A binder for this site, on a DUF5011 domain-containing protein from Listeria booriae, faces a mixed chemical problem. The surface is mostly β-strand, with aromatic and aliphatic side chains lying among hydroxyls, charges and exposed backbone, so covering the greasy parts must be reconciled with satisfying the polar ones.

Target sequence: MSSDRVLDINLLGNPEAAQTTLATGLPDSVKPVIDAQDVTLYVGDEYDPKQGVTATDDRDGDVTNLIQVTANDVDTSQAGTYHVTYSVKDTAGNVATKTITVTVAEEDFANYQVGNVTGVNPILPGATTIEGQTDYNFYSKIPEGTDIYAEAVFINDRGFSQTVGRSEIKYGIGTFEINANTGVNLAAGNKVLVYLLAINGDDWKKGPIFTTFISADSSVSK

Starting minibinder, 65 residues: NDPDVEVDIERRENADGDQAAKVTLTKDGESVTETVYLVPEADHMLETIPFGGLVNAFLFEIEKR

This is the structural model for those sequences.
Amino acid sequence: MSSDRVLDINLLGNPEAAQTTLATGLPDSVKPVIDAQDVTLYVGDEYDPKQGVTATDDRDGDVTNLIQVTANDVDTSQAGTYHVTYSVKDTAGNVATKTITVTVAEEDFANYQVGNVTGVNPILPGATTIEGQTDYNFYSKIPEGTDIYAEAVFINDRGFSQTVGRSEIKYGIGTFEINANTGVNLAAGNKVLVYLLAINGDDWKKGPIFTTFISADSSVSK
Amino acid sequence: NDPDVEVDIERRENADGDQAAKVTLTKDGESVTETVYLVPEADHMLETIPFGGLVNAFLFEIEKR
Repeated sequence: MSSDRVLDINLLGNPEAAQTTLATGLPDSVKPVIDAQDVTLYVGDEYDPKQGVTATDDRDGDVTNLIQVTANDVDTSQAGTYHVTYSVKDTAGNVATKTITVTVAEEDFANYQVGNVTGVNPILPGATTIEGQTDYNFYSKIPEGTDIYAEAVFINDRGFSQTVGRSEIKYGIGTFEINANTGVNLAAGNKVLVYLLAINGDDWKKGPIFTTFISADSSVSK
Repeated sequence: NDPDVEVDIERRENADGDQAAKVTLTKDGESVTETVYLVPEADHMLETIPFGGLVNAFLFEIEKR
């Protein structure tokens, strides 16, 4: 009875209405929902495009494990603006896509905090090196183009100063060895100032000064 | 003091107000440039101390060649 009634109405009175009724009677399409946010990274960061990205479907529930990354032009070695596109398909075949913006920024040297010299080994008169320790470690991201040095200045009893030397500190090493420049003569009892120095192009920052003195006894460490 | 050594000094300052002197020494067409990062404890003697040691090191290097 009901199927004959529908056919009778559509064939005789309103064929367009019958066709429209059949089209509007299709099941709704419920796409999954992708929860992904724009991301800011710094040059050198590791990036996992699926980290923190989820998807849900009204019928299938949590479909996060069905997410595919269908486009990803992110290059964390270069500052810029990039895009990642996700796609997820539920078990009914409904597809959702979402594109996010990933910004890779350079670390800001203006706000970079230079580390500290935490100790200096005894310095004998005539030493050719100055050695010590720093709190420089893996936890600080070094801005692009930045070099870190340990530097020492020698001040005699007349107040004359002379750069002893400057040696680059490699990332992850908590010690330094400053090689004295040619012509430097470290004399007993005089003041030595030691600090870390961060240089980025024409910019620089100087860490807190560690003050020590050249030993009076040349027999102390040799 | 060698009268043929030319000295050029450019004062520089970072965003924190720290001072530096960029010193270029030139003799007989050869030159060396060093940046001396100045420390507060030596403020009273900045103009004389960095240059004296730097000039001696430069002349020593030239005579080594």

All structures here are computed, and every gain, loss or neutral effect is an estimate rather than a measurement. Each mutant is compared with the parent, the best design so far.

## Position 14, asparagine to histidine

Bearing p.Asn14His, the binder is predicted to bind far less strongly. Its Asn14, in the first strand, packs against target Trp204 and hydrogen-bonds to that residue's backbone. With histidine there is no reliable pose to inspect, but the ring may be unable to reproduce the small amide's geometry.

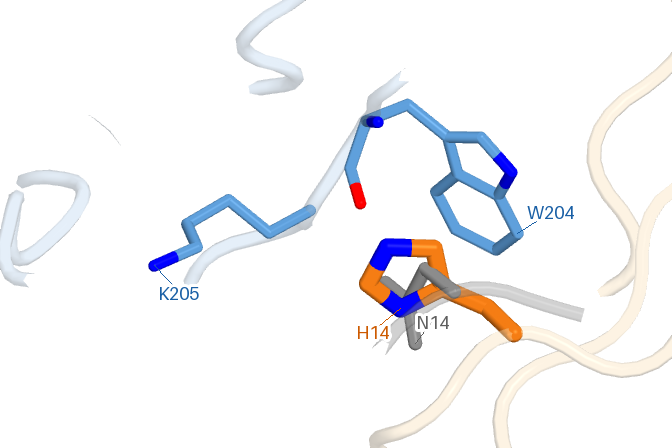
The p.Asn14His site with target Trp204 and Lys205; in close-ups the old side chain is gray, the new one orange and target residues blue. Each close-up shows one of several predicted models, with close polar atoms joined by dashes; a bond that most other predictions lack is treated as absent in the text.

## Position 12, arginine to histidine

The mutation p.Arg12His leaves predicted affinity about as it is. On the same binder strand, Arg12 lies against target Trp204 and hydrogen-bonds to the Asp202 backbone. Histidine only grazes Trp204, so those contacts seem dispensable in this parent.

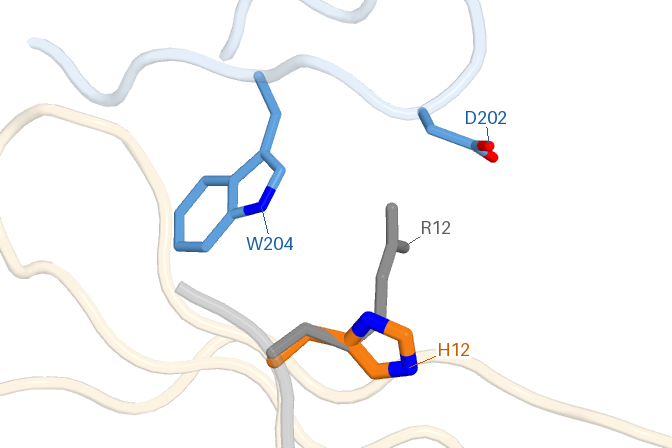
The p.Arg12His site with target Asp202 and Trp204.

## Position 39, valine to alanine

The binder bearing p.Val39Ala underperforms the parent in the prediction. Its loop residue Val39 rests on target Leu193, Tyr195 and Ile209, whereas alanine just brushes Leu193 and Lys206. Binder Tyr37 and Pro40 pick up contacts, apparently too little to offset the lost hydrophobic packing.

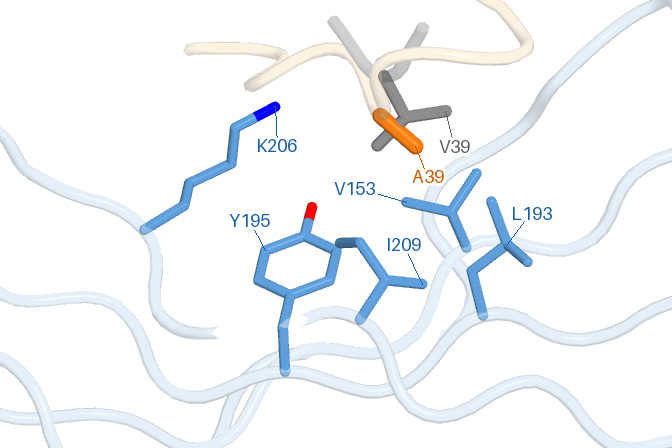
The p.Val39Ala site with target Val153, Leu193, Tyr195, Lys206 and Ile209.

## Position 37, tyrosine to tryptophan

For p.Tyr37Trp, the predicted call is sharply reduced binding. Tyr37, in the binder's third strand, nestles among target Arg166, Leu197, Ile199 and Trp204. The mutant cannot be placed with confidence; plausibly the larger indole does not fit where the phenol does.

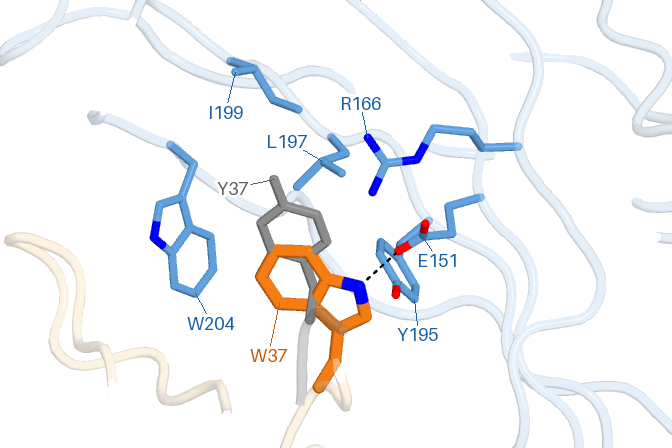
The p.Tyr37Trp site with target Glu151, Arg166, Tyr195, Leu197, Ile199 and Trp204.

## Position 54, leucine to arginine

Taken on its own, p.Leu54Arg appears to favor modelled binding greatly, and it becomes the parent. Neither side chain, in the binder's fifth strand, holds a steady target contact. Elsewhere, binder Lys22 gains a salt bridge to target Asp202, Ala42 packs against Ile155, and Asp43 pairs backbones with Gly159. The effect is presumably indirect, and the contacts do not reveal how it arises.

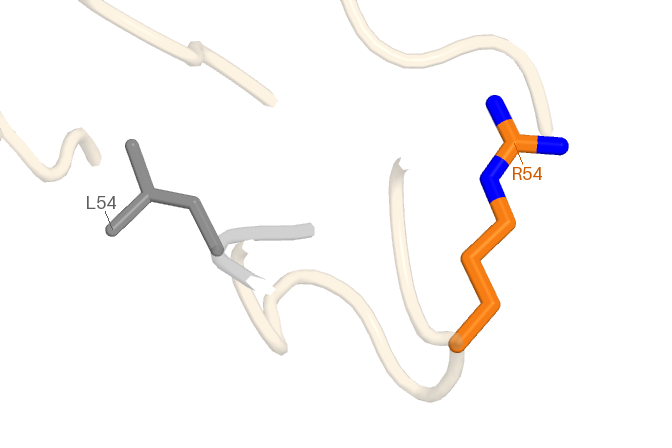
The p.Leu54Arg site, with the old binder laid onto the new pose and no target residue close enough to draw.

## Position 42, alanine to tyrosine

With p.Ala42Tyr, the binder is expected to bind less strongly. Tyrosine still meets target Ile155 from this loop, and binder Met45 gains packing, but the Lys22 salt bridge, the Asp43 backbone bond and Val39's contact with target Leu193 disappear. The added bulk probably disturbs how its neighbors sit.

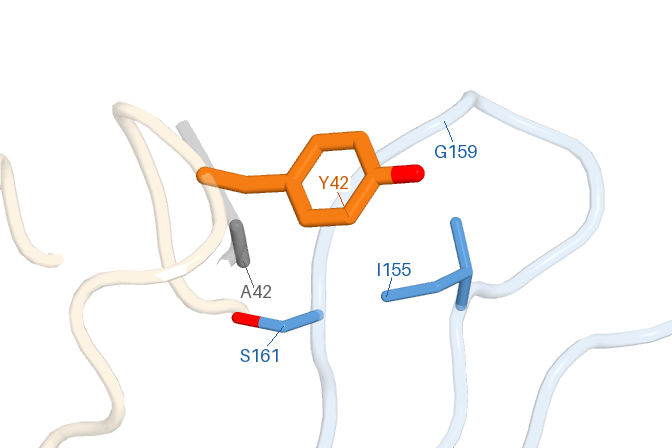
The p.Ala42Tyr site with target Ile155, Gly159 and Ser161.

## Position 35, threonine to tyrosine

The mutation p.Thr35Tyr has little effect on predicted affinity. This third-strand position bonds to target Arg166 through its backbone, which either residue can do. Tyrosine adds a hydrogen bond to target Asp202, with no evident benefit.

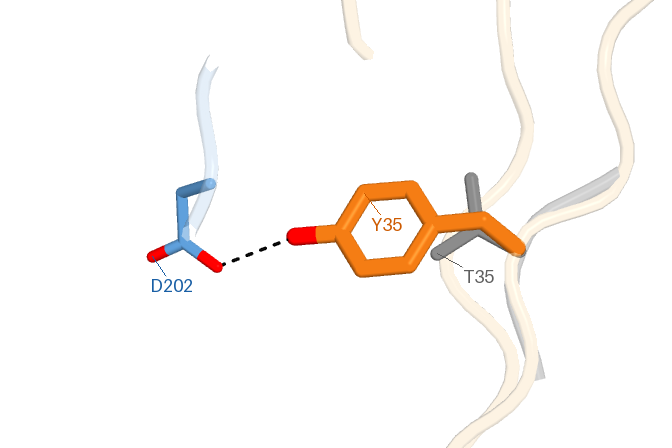
The p.Thr35Tyr site with target Asp202.

## Position 46, leucine to glycine

The binder bearing p.Leu46Gly falls far below the parent in the calculation. Leu46, in its fourth strand, pairs backbones with target Ser161. Glycine keeps no stable contact, and the pose shifts, costing the Lys22 salt bridge and Val39's packing on target Val153 and Leu193, although other contacts form. Glycine's flexibility likely undermines the strand.

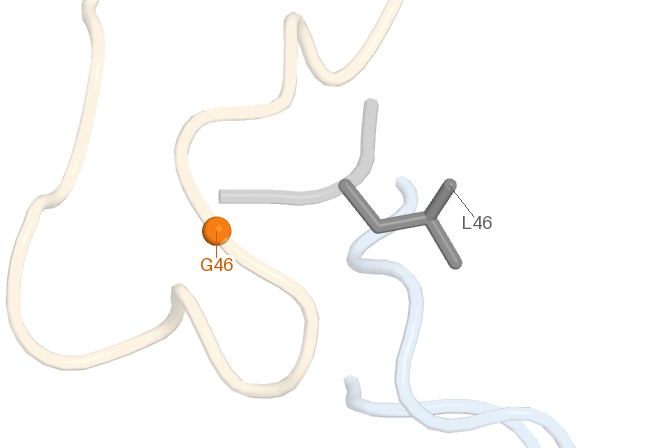
The p.Leu46Gly site, with the old binder superposed on the new pose and no target residue near enough to draw.

## Position 39, valine to phenylalanine

The prediction for p.Val39Phe is reduced binding. Valine here now touches target Val153, Leu193 and Tyr195; phenylalanine trades Val153 for Ile209. The binder's fourth strand gains contacts, but its Glu41 leaves Leu193 and Ala42 leaves Ile155. Since alanine also loses, this patch seems to prefer an intermediate size.

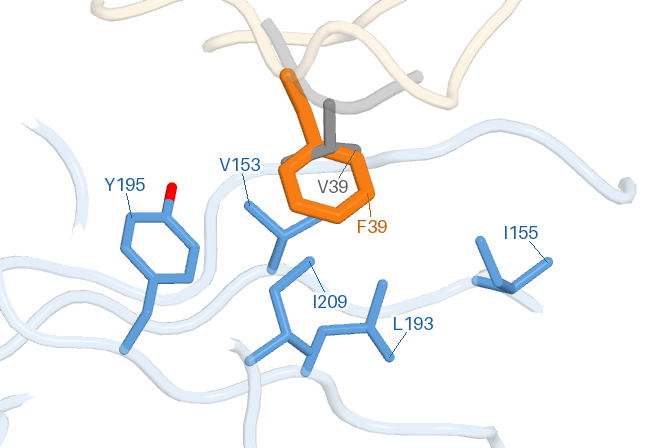
The p.Val39Phe site with target Val153, Ile155, Leu193, Tyr195 and Ile209.

## Position 42, alanine to leucine

By itself, p.Ala42Leu appears to disfavor computed binding strongly. Alanine's contact with target Ile155 goes unreplaced, and the binder moves. Its Asp16 finds a salt bridge with target Lys205, but Lys22 loses Asp202 and Val39 loses Val153 and Leu193. Together with tyrosine, this suggests little room at position 42.

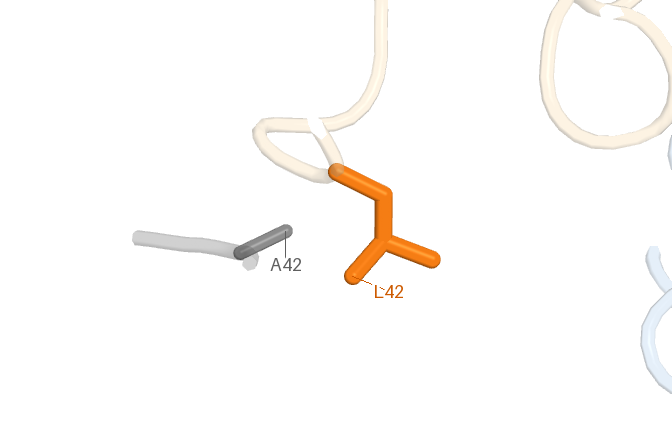
The p.Ala42Leu site, with the old binder overlaid on the new pose and no target residue close enough to show.

## Position 12, arginine to tyrosine

Carrying p.Arg12Tyr, the binder is predicted to bind more weakly. Arginine packs against target Asp202 and Trp204, and tyrosine keeps only Trp204. Histidine also gave up Asp202, without penalty in the earlier parent, so that loss alone is an incomplete explanation.

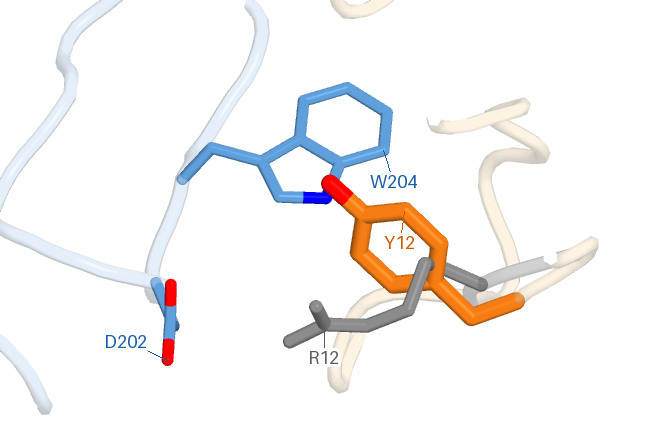
The p.Arg12Tyr site with target Asp202 and Trp204.

## Position 19, glutamine to glutamate

The mutation p.Gln19Glu leaves modelled affinity essentially unchanged. Both side chains, in the binder's second strand, merely skim target Trp204, so the new charge probably has little to act on.

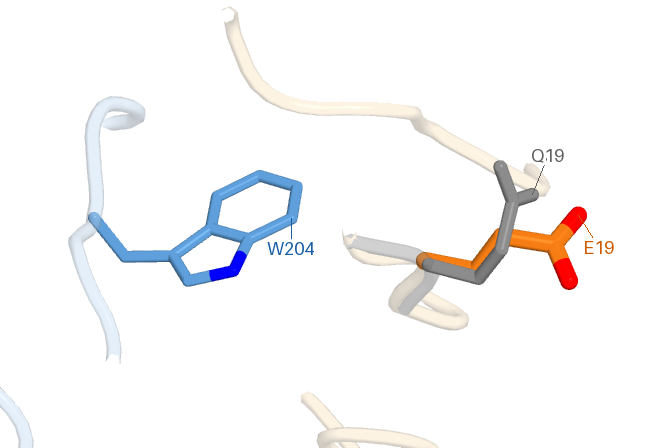
The p.Gln19Glu site with target Trp204.

## Position 46, leucine to arginine

The binder bearing p.Leu46Arg is predicted to perform like the parent. Backbone pairing with target Ser161 survives, and binder Met45 gains packing against Gln162 and Thr163. Set beside glycine, this suggests that holding the strand's shape matters more than side-chain hydrophobicity.

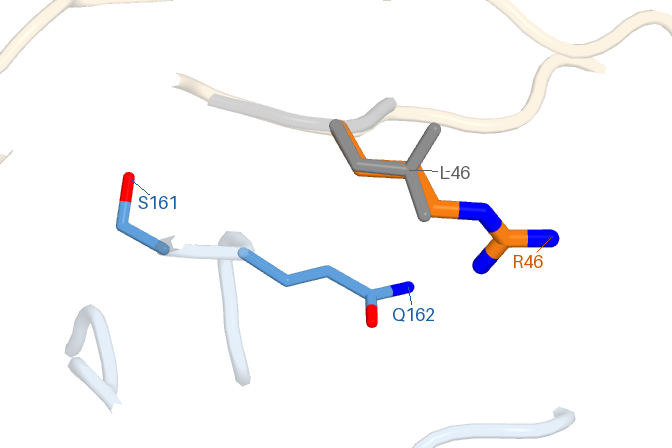
The p.Leu46Arg site with target Ser161 and Gln162.

## Position 18, aspartate to glutamate

For p.Asp18Glu, the calculation shows no real change in binding. Either acid packs against target Lys206 from the binder's second strand, so the extra methylene seems tolerated. Binder Met45 gains target Thr163 while Val39 loses Tyr195.

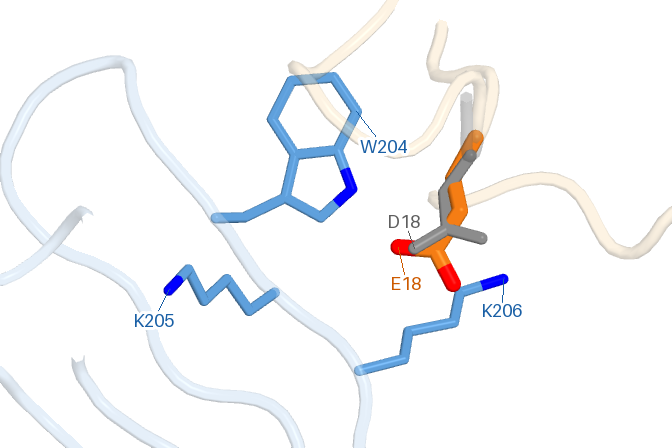
The p.Asp18Glu site with target Trp204, Lys205 and Lys206.

## Position 45, methionine to glutamine

On its own, p.Met45Gln appears to favor predicted binding, and it joins p.Leu54Arg in the parent. Methionine, in the fourth strand, packs against target Val153; glutamine instead lies on Ser161 and hydrogen-bonds to it and Thr163. Binder Ala42 moves from Ile155 to Ser161, and Asp43 and His44 lose their backbone bonds to target Gly159. An amide suits these two hydroxyl-bearing residues, which likely outweighs the losses.

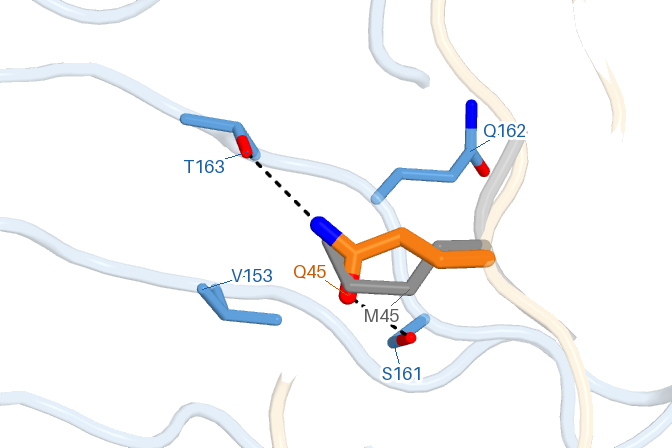
The p.Met45Gln site with target Val153, Ser161, Gln162 and Thr163.

## Position 38, leucine to phenylalanine

With p.Leu38Phe, the binder's expected binding strength is about the same. The backbone of this loop residue hydrogen-bonds to target Lys206, whereas the phenylalanine only glances off it. That bond evidently counts for little here.

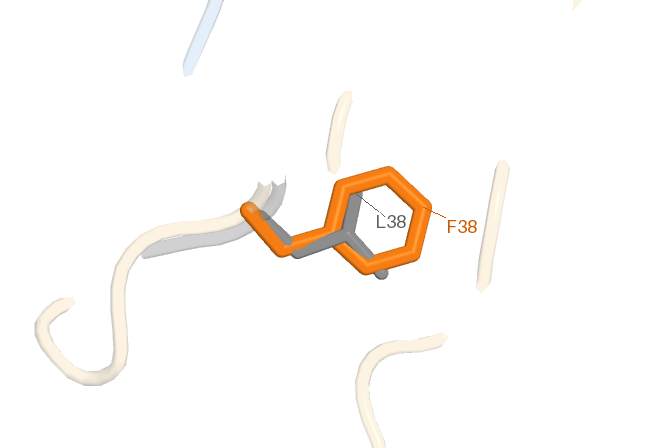
The p.Leu38Phe site, with no target residue close enough to draw.

## What this target wants

The best design is p.Leu54Arg + p.Met45Gln, predicted to be far better than the start, with a confidently modelled interface.

Final sequence: NDPDVEVDIERRENADGDQAAKVTLTKDGESVTETVYLVPEADHQLETIPFGGRVNAFLFEIEKR

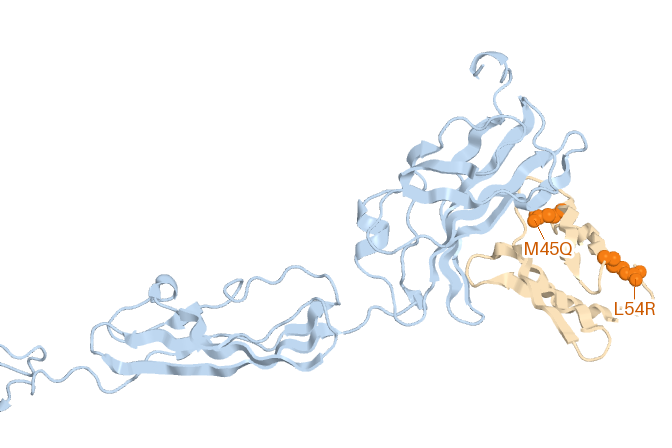
The final complex, target pale blue and binder pale orange, with side chains that differ from the start as orange spheres.

The predictions favor closely sized side chains at the heart of the interface: binder Asn14 against target Trp204, Tyr37 among Arg166, Leu197, Ile199 and Trp204, Val39 on Val153, Leu193 and Tyr195, and a small Ala42. Along target Ser161 to Thr163 they favor a paired strand, with an amide at binder position 45 and a residue that preserves backbone pairing at 46. They also favor Arg54, for reasons that remain unclear, and with it binder Lys22 bridges to target Asp202.

Binder positions 18, 19, 35 and 38 tolerate the substitutions tried. The changes to avoid, on these predictions, are histidine at 14, tryptophan at 37, shrinking or enlarging Val39, bulk at 42, glycine at 46 and tyrosine at 12.